Comparing antibody variants against a metal-dependent transcriptional regulator

The target is a metal-dependent transcriptional regulator from Eubacteriales, or possibly one domain of it. Its site is a mostly helical surface where acidic and basic side chains lie among hydrophobic ones.

The target sequence is: MRTFVNESAENYLETILILSKKLPVVRSVDIANELGFTKPSVSVAMKNLRQKNQITVTDSGFIYLTDSGKEIAEMIYERHRILSELLISLGVPEDIATQDACRIEHVISAESFDAVKKAIRRCREREDSAPVNPSASPATSTQS

The binder is an antibody Fv, made of heavy chain (HC) and light chain (LC) variable domains, and starts as: VH: QITLKESGPTLVKPTQTLTLTCTFSGFPWTNSLIEMSWIRQPPGKALEWLASIYLKDTKLYNPSLKSRLTVTKDTSKNQVVLTMTNMDPVDTATYYCARSLMSAADYWGQGTLVTVSS VL: DIQMTQSPSSLSTSVGDRVTITCRASQDISKYLAWYQQKPGKAPKLLIYDADALRSGVASRFSGSGSGTDFTFTISSLQPEDVATYFCQQYLDGSTTFGQGTKLEIK

A model of the two together, with the target as the first chain:
Amino acid sequence: MRTFVNESAENYLETILILSKKLPVVRSVDIANELGFTKPSVSVAMKNLRQKNQITVTDSGFIYLTDSGKEIAEMIYERHRILSELLISLGVPEDIATQDACRIEHVISAESFDAVKKAIRRCREREDSAPVNPSASPATSTQS
Amino acid sequence: QITLKESGPTLVKPTQTLTLTCTFSGFPWTNSLIEMSWIRQPPGKALEWLASIYLKDTKLYNPSLKSRLTVTKDTSKNQVVLTMTNMDPVDTATYYCARSLMSAADYWGQGTLVTVSS
Amino acid sequence: DIQMTQSPSSLSTSVGDRVTITCRASQDISKYLAWYQQKPGKAPKLLIYDADALRSGVASRFSGSGSGTDFTFTISSLQPEDVATYFCQQYLDGSTTFGQGTKLEIK
């Protein structure tokens, strides 16, 4: 009983990206094993992704991301990395942080994730140096 | 200005335990996004990450060395401490303390050379 | 473990020349790569993070590019003070690795 919508497609694309970093080629069986899904369910998902021009499948059954599919997979992977590291930095154990990031990355809106990235960037700029706020008061040096 | 300073023994014998302290200043460690790390560089070789610690006490270790490493902190003293057990001559290296904020390390200490020999 | 291979291992060139150094990752690391400058006896200095983001206060002659497995570091016009060893670092996940370094000298 899987209640997937847009998340299911993203989960498959991210999984293909991750497997392509570990394996010389990616096949449907590799995806099924990684996700714990049945071969028929994966076969239907691959057909749908192919129809959306997000993957290609060779005559030998080798699966490759298209530019469109890779863009989506890369976006989800960035969310995974940023959310995992954020949770770890907040004191969440690594294994729990990774699991929760996997859940959040598919449901968080682009607007919310962009806000998270902007907040992190502002924190980085404040810690590195005097950001673009030196006019507030003449300070010789600040903790940055 | 932000500064990091490594301190500890510069010579240890094989099998001994190394303890290094990083004392930092120039920023209050109140931001949970800050990661403090230990990184070493054997003479003429690449840098090797050892361990990291966050304000909220999450710790990460290089998997190949995890059984030998412990990282702790004392924020009241602005210190991060690395302990590495069972030192061997191949562990001879310059040991660095570094600070990162959700990316690469933006501040490094000068490093301290630790020689492991009889 | 993600291996980082730099090339060349050393480079000797003239002031004003364009310098190019490459790093190749053993697997796709997306954009999560940094470039450092290290002068003899000194700590590393971060120049570029996230493949192409120039750190505040770093001279504009330094730049980075690339994604995936192949990354390039460029000095547009070499200056005498740029003599150093340069190395890359990948930080795709919680475990990080570094390139061996490229020693840059001036003829």
């Amino acid at each position: 009983m899987r209640t997937f919508v847009n998340e299911s497609a993203e989960n498959y694309l991210e999984t293909i990206l991750i497997l392509s970093k570990k394996l010389p080629v990616v096949r449907s069986v590799d995806i099924a094993n990684e996700l714990g899904f049945t071969k028929p369910s994966v076969s239907v998902a691959m057909k749908n992704l192919r129809q959306k021009n997000q993957i290609t499948v060779t005559d030998s059954g080798f699966i490759y991301l298209t530019d469109s599919g890779k863009e989506i997979a890369e976006m989800i992977y960035e969310r995974h990395r940023i959310l995992s590291e954020l949770l770890i930095s907040l004191g969440v154990p690594e294994d729990i942080a990774t699991q929760d990031a996997c859940r959040i990355e598919h449901v968080i809106s682009a607007e919310s994730f962009d806000a998270v990235k902007k907040a992190i960037r502002r924190c980085r700029e404040r810690e590195d140096s005097a950001p673009v706020n030196p006019s507030a008061s003449p300070a010789t040096s600040t903790q940055s | 200005q932000i500064t990091l300073k490594e301190s500890g023994p510069t010579l240890v014998k094989p099998t001994q335990t190394l303890t290094l302290t990083c004392t930092f200043s120039g920023f209050p460690w109140t931001n949970s996004l800050i990661e403090m790390s230990w990184i070493r560089q054997p003479p003429g070789k690449a840098l090797e990450w050892l361990a990291s610690i966050y304000l909220k006490d999450t710790k990460l270790y290089n998997p190949s060395l995890k059984s030998r490493l412990t990282v702790t902190k004392d924020t009241s003293k602005n210190q991060v401490v690395l302990t590495m057990t069972n030192m061997d001559p191949v562990d001879t290296a310059t040991y660095y303390c570094a600070r990162s904020l959700m990316s690469a390390a933006d501040y490094w200490g000068q490093g301290t050379l630790v020689t492991v020999s009889s | 473990d993600i291996q980082m291979t730099q090339s060349p291992s050393s480079l000797s060139t003239s002031v004003g020349d364009r310098v190019t150094i490459t790093c190749r990752a053993s697997q796709d690391i997306s954009k999560y790569l940094a470039w450092y400058q290290q002068k003899p006896g000194k700590a590393p200095k971060l120049l570029i993070y996230d493949a192409d983001a120039l750190r505040s206060g770093v001279a504009s002659r330094f730049s980075g590019s690339g994604s995936g497995t192949d990354f390039t570091f460029t000095i547009s016009s070499l200056q005498p003070e740029d003599v150093a060893t340069y190395f890359c670092q990948q930080y795709l996940d919680g475990s990080t690795t570094f390139g061996q370094g490229t020693k840059l000298e001036i003829k």

All structures and effects of substitutions are computed predictions rather than measurements. Numbering runs sequentially along each chain, with no antibody scheme, and residues without an HC or LC label belong to the target. Each mutant is made from, and compared with, the best design so far, called the baseline.

The first mutant, HC S32I in CDR-H1, improves the modelled interface. The serine only grazes S89 and L90, whereas the isoleucine rests against L90, a natural pairing of hydrophobic side chains. The binder also shifts, so that HC L33 meets I120 and HC Y54 hydrogen bonds to E85, while HC L101 leaves C123. The benefit may come from both the local packing and this resettling. HC S32I enters the baseline.

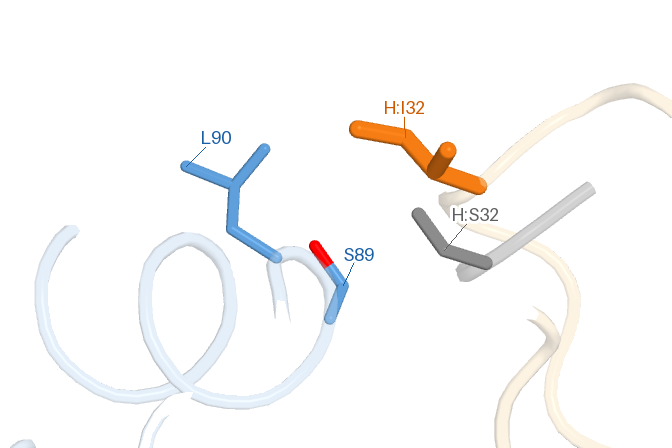
HC S32I beside target S89 and L90, with the old side chain in gray, the new one in orange and target residues in blue. Each close-up shows one of several predicted models, with close polar atoms joined by dashes; some don't hold up in repeat predictions, and the text doesn't count them.

LC K31E reverses a charge in CDR-L1 and is predicted to be beneficial. The lysine forms a salt bridge with E78. In a shifted pose, the glutamate pairs with K117 instead, although it remains near the like charge of E78. Elsewhere, HC K56 and HC T58 gain contact with G91, and HC D106 moves away from acidic D128, while LC D28 approaches acidic E74. The new pairing and pose seem to outweigh any added repulsion, and the substitution is kept.

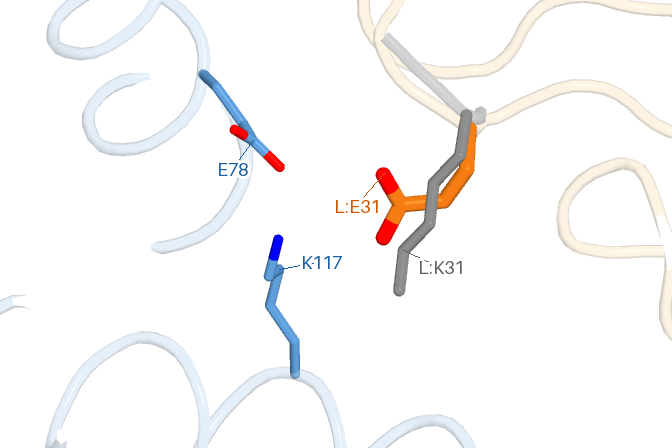
LC K31E with target E78 and K117, the old binder superimposed on the new pose.

With LC R55N in CDR-L2, the modelled interface deteriorates sharply. The arginine lies against D128 and forms a salt bridge with it. Asparagine is shorter and uncharged, so losing that pairing is a plausible cause, but the mutant's placement is too uncertain for its contacts to be read. The baseline keeps arginine.

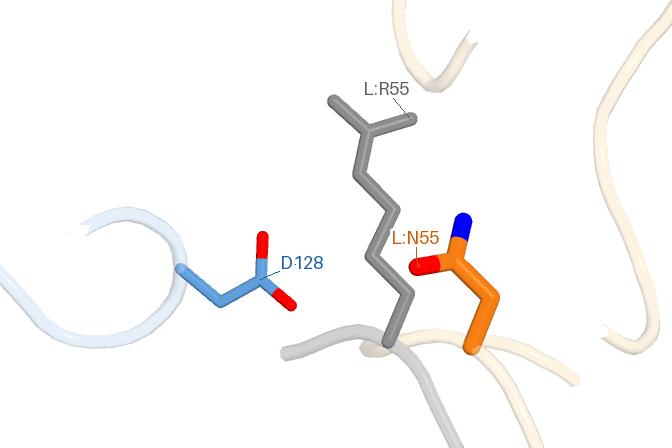
LC R55N with target D128.

HC L101F, in CDR-H3, is predicted to be neutral. Leucine sits against C123, R124 and E127, and a backbone hydrogen bond links it to R124. Phenylalanine preserves all of this except the contact with E127, which HC I34 picks up. The ring appears to fit without offering anything extra, so leucine stays.

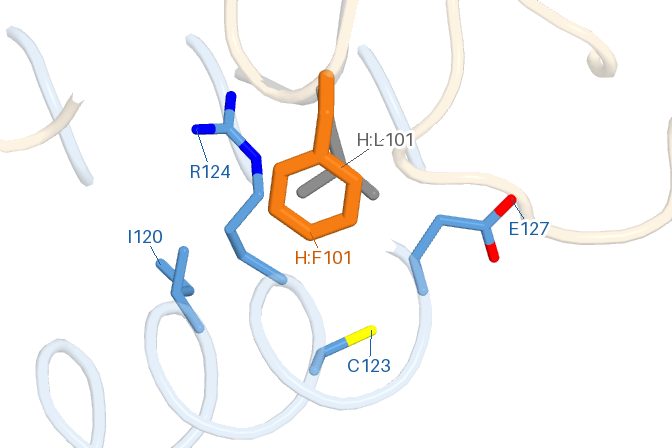
HC L101F among target I120, C123, R124 and E127.

Back in CDR-L1, LC Y32K is predicted to be deleterious and is set aside. Tyrosine hydrogen bonds to E78 and lies against both E78 and I82. Lysine might look like a good partner for E78, yet it finds no lasting contact with the target, and the pose shifts. New HC contacts with R124 and E127 evidently do not compensate. A flexible positive chain seems a poor replacement for a ring that supplies both packing and a hydroxyl.

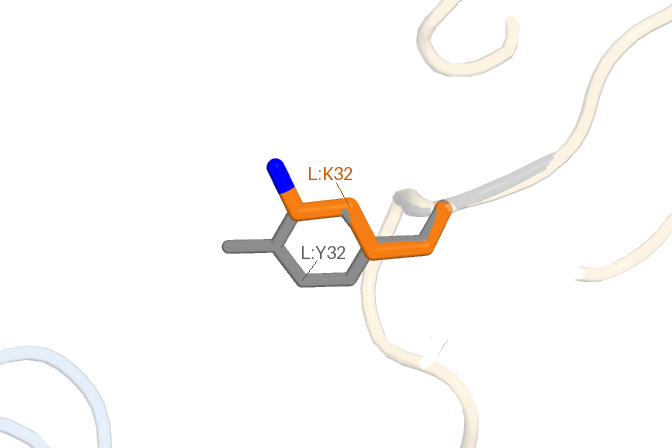
LC Y32K, with the old binder superimposed on the new pose and no target residue near enough to draw.

LC R55Y puts an aromatic side chain in CDR-L2, and the modelled interface deteriorates greatly. Tyrosine still leans on D128, as arginine does, but cannot form the salt bridge. Together with the asparagine mutant, this suggests that filling the space is insufficient and that the positive charge matters. Arginine is retained.

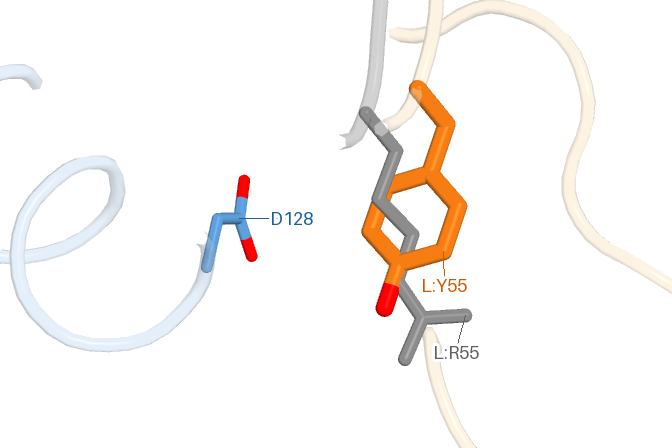
LC R55Y with target D128.

The mutant LC E31R returns a positive charge to this CDR-L1 position, with a deleterious predicted effect. The salt bridge to K117 disappears, and arginine finds no stable partner of its own. As the binder shifts, LC Y32 also loses its hydrogen bond to E78. Both lysine and arginine therefore rank below glutamate, which suggests that this position is better used to engage K117 than E78. Glutamate remains in the baseline.

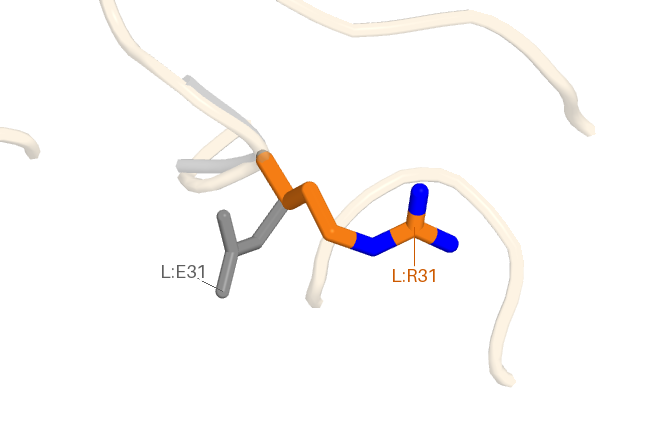
LC E31R, with the old binder superimposed on the new pose and no target residue near enough to draw.

LC A53D, in CDR-L2, is predicted to be strongly deleterious. Alanine only brushes R121, and an aspartate might be expected to pair with that arginine. Instead, the mutant has no reliable pose, so contacts cannot explain the result. There may be too little room, or too much negative charge near LC D50, but these are guesses. Alanine stays.

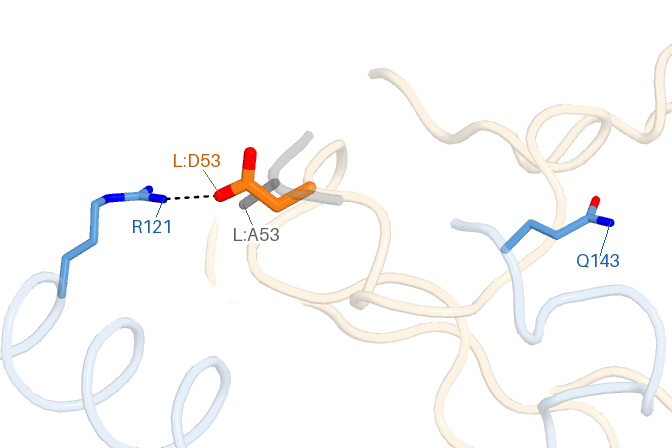
LC A53D with target R121 and Q143.

With LC G94M in CDR-L3, the modelled interface improves. Glycine has no side chain and hardly reaches R81, while methionine stretches across R81, S84, E85 and I88. A long, flexible, nonpolar chain suits this helical face, since it can cover both the isoleucine and the carbon stems of charged residues. HC S103 also gains a hydrogen bond to R81, although LC D93 loses its salt bridge there. The added packing is the likeliest source of the gain, and the methionine is carried forward.

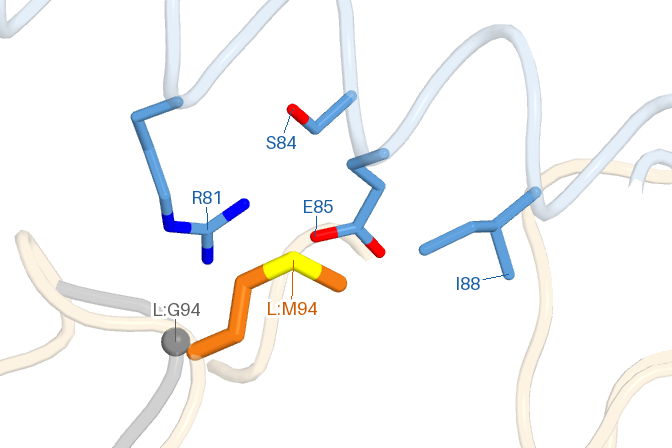
LC G94M with target R81, S84, E85 and I88.

HC L101W brings a bulky ring into CDR-H3 and leaves the modelled interface about the same. In the current baseline, leucine touches R124 and E127 and has a backbone hydrogen bond with R124. Tryptophan adds contact with C123 but lacks that bond, and neighboring HC M102 trades I120 for I82. As with phenylalanine, extra bulk seems to rearrange contacts for no net benefit, and it is not adopted.

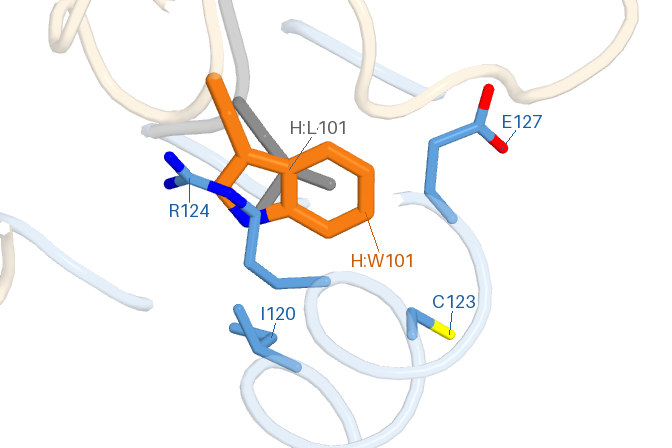
HC L101W among target I120, C123, R124 and E127.

Also in CDR-H3, HC R99K is predicted to be neutral. Arginine and lysine both form a salt bridge with E127, so either positive side chain appears adequate. Nearby, R124 exchanges LC D50 for HC D106 as its acidic partner. The baseline is unchanged.

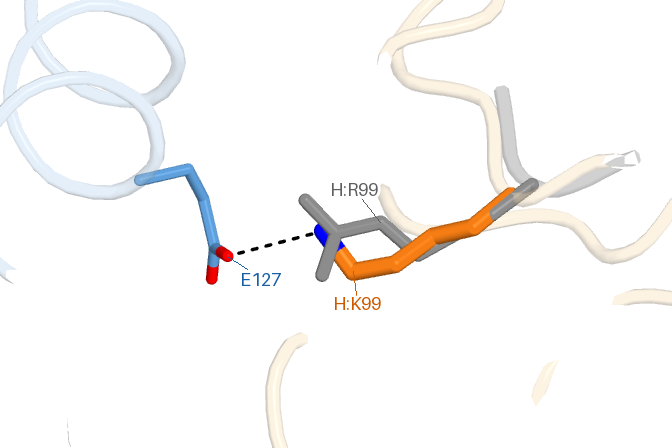
HC R99K with target E127.

HC M102Q, in the same loop, makes little predicted difference. Methionine lies against E85 and I120. Glutamine, similar in length but polar, keeps the I120 contact and hydrogen bonds to R124. That gain may be offset by losses, including the packing against E85 and the salt bridge from LC D50 to R124. Methionine is retained.

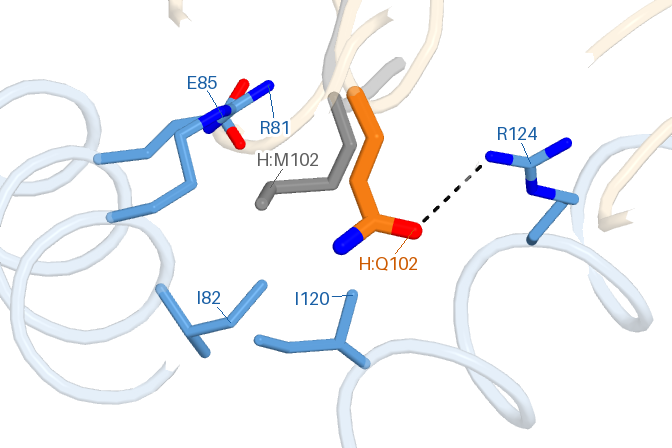
HC M102Q with target R81, I82, E85, I120 and R124.

HC A104L enlarges a small CDR-H3 side chain and is predicted to be beneficial. Alanine scarcely reaches R124, whereas leucine settles against it, probably using the arginine's long stem as a nonpolar surface. Along the loop, HC M102 now meets L86, and HC S103 forms backbone and side-chain hydrogen bonds with E85. These gains apparently outweigh some lost packing at HC T58 and LC M94. The leucine joins the baseline.

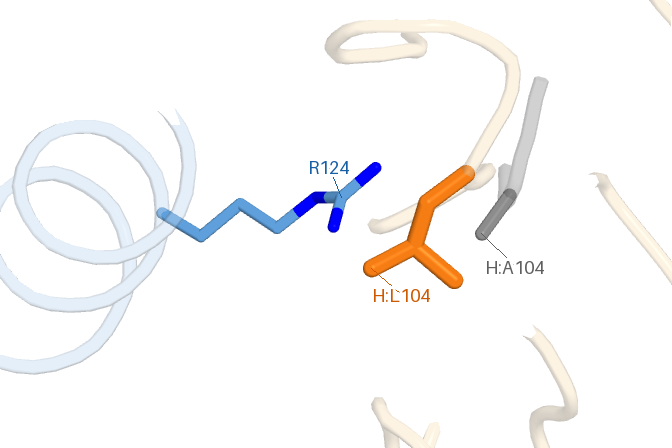
HC A104L with target R124.

In CDR-H1, HC E35M has a neutral predicted effect. The glutamate sits close to E85, a potentially repulsive arrangement, and methionine removes the charge while making only glancing contact. Backbone hydrogen bonds from HC L101 to R124 and from HC S103 to E85 are lost, however, which may cancel any relief. The substitution is not kept.

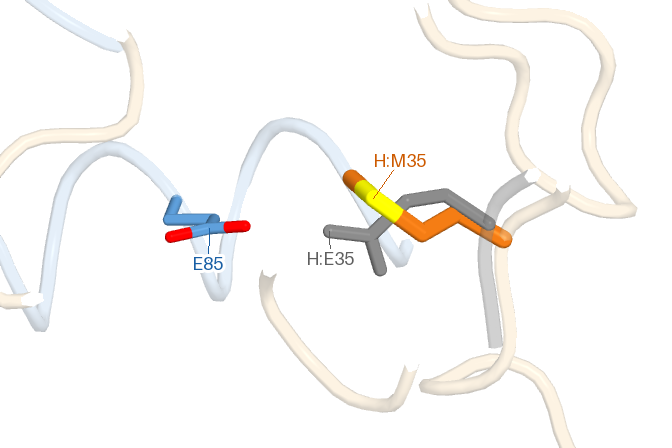
HC E35M with target E85.

With HC L60H in CDR-H2, the modelled interface is essentially unchanged in quality. Leucine rests against E94, and histidine hydrogen bonds to it instead. The two kinds of contact seem to be worth about the same at this position, so leucine remains.

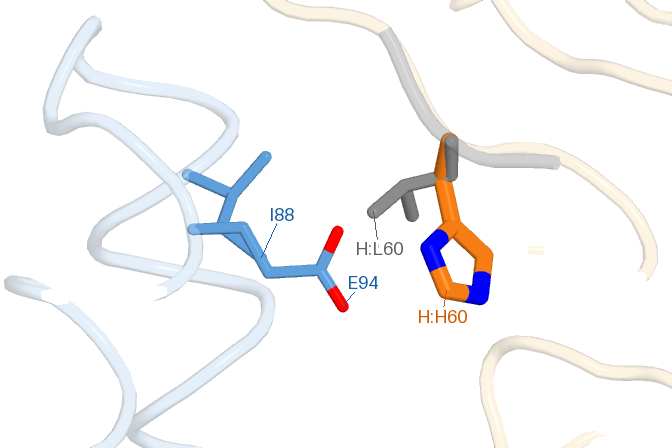
HC L60H with target I88 and E94.

The best design overall combines HC S32I/A104L with LC K31E/G94M. Its interface is predicted with confidence and ranks far above that of the starting design.

Its sequence is: VH: QITLKESGPTLVKPTQTLTLTCTFSGFPWTNILIEMSWIRQPPGKALEWLASIYLKDTKLYNPSLKSRLTVTKDTSKNQVVLTMTNMDPVDTATYYCARSLMSLADYWGQGTLVTVSS VL: DIQMTQSPSSLSTSVGDRVTITCRASQDISEYLAWYQQKPGKAPKLLIYDADALRSGVASRFSGSGSGTDFTFTISSLQPEDVATYFCQQYLDMSTTFGQGTKLEIK

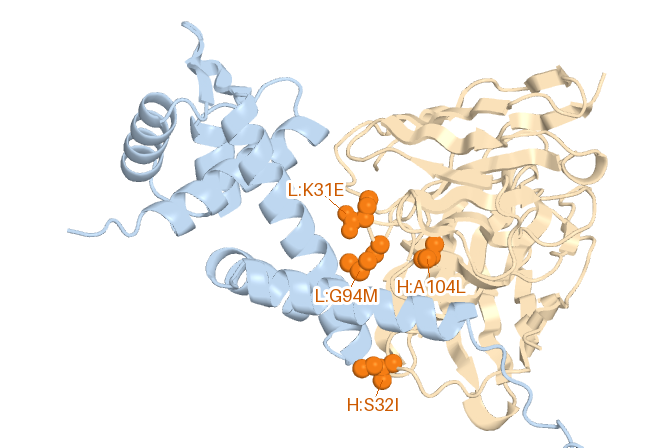
The whole final complex, with the target in pale blue, the binder in pale orange and side chains that differ from the start as orange spheres.

Against this target, the predictions favor substantial nonpolar side chains where small ones fall short of a packing surface: HC I32 against L90, LC M94 across E85 and I88, and HC L104 against R124. They also favor particular charge pairings, with an arginine at LC 55 for D128 and a glutamate at LC 31 for K117 and, in the final complex, R121. At LC 32 they prefer a tyrosine that both hydrogen bonds to E78 and covers I82.

Other contact positions are more forgiving. HC 99 accepts arginine or lysine opposite E127, HC 101 leucine or an aromatic ring over R124, HC 102 methionine or glutamine beside I120, and HC 60 leucine or histidine at E94. Swapping the acid at HC 35 for methionine brings no predicted gain, despite its closeness to E85. The changes to avoid, by these predictions, are removing the positive charge at LC 55, placing a basic residue at LC 31, trading the ring at LC 32 for lysine, and replacing the small alanine at LC 53 with aspartate.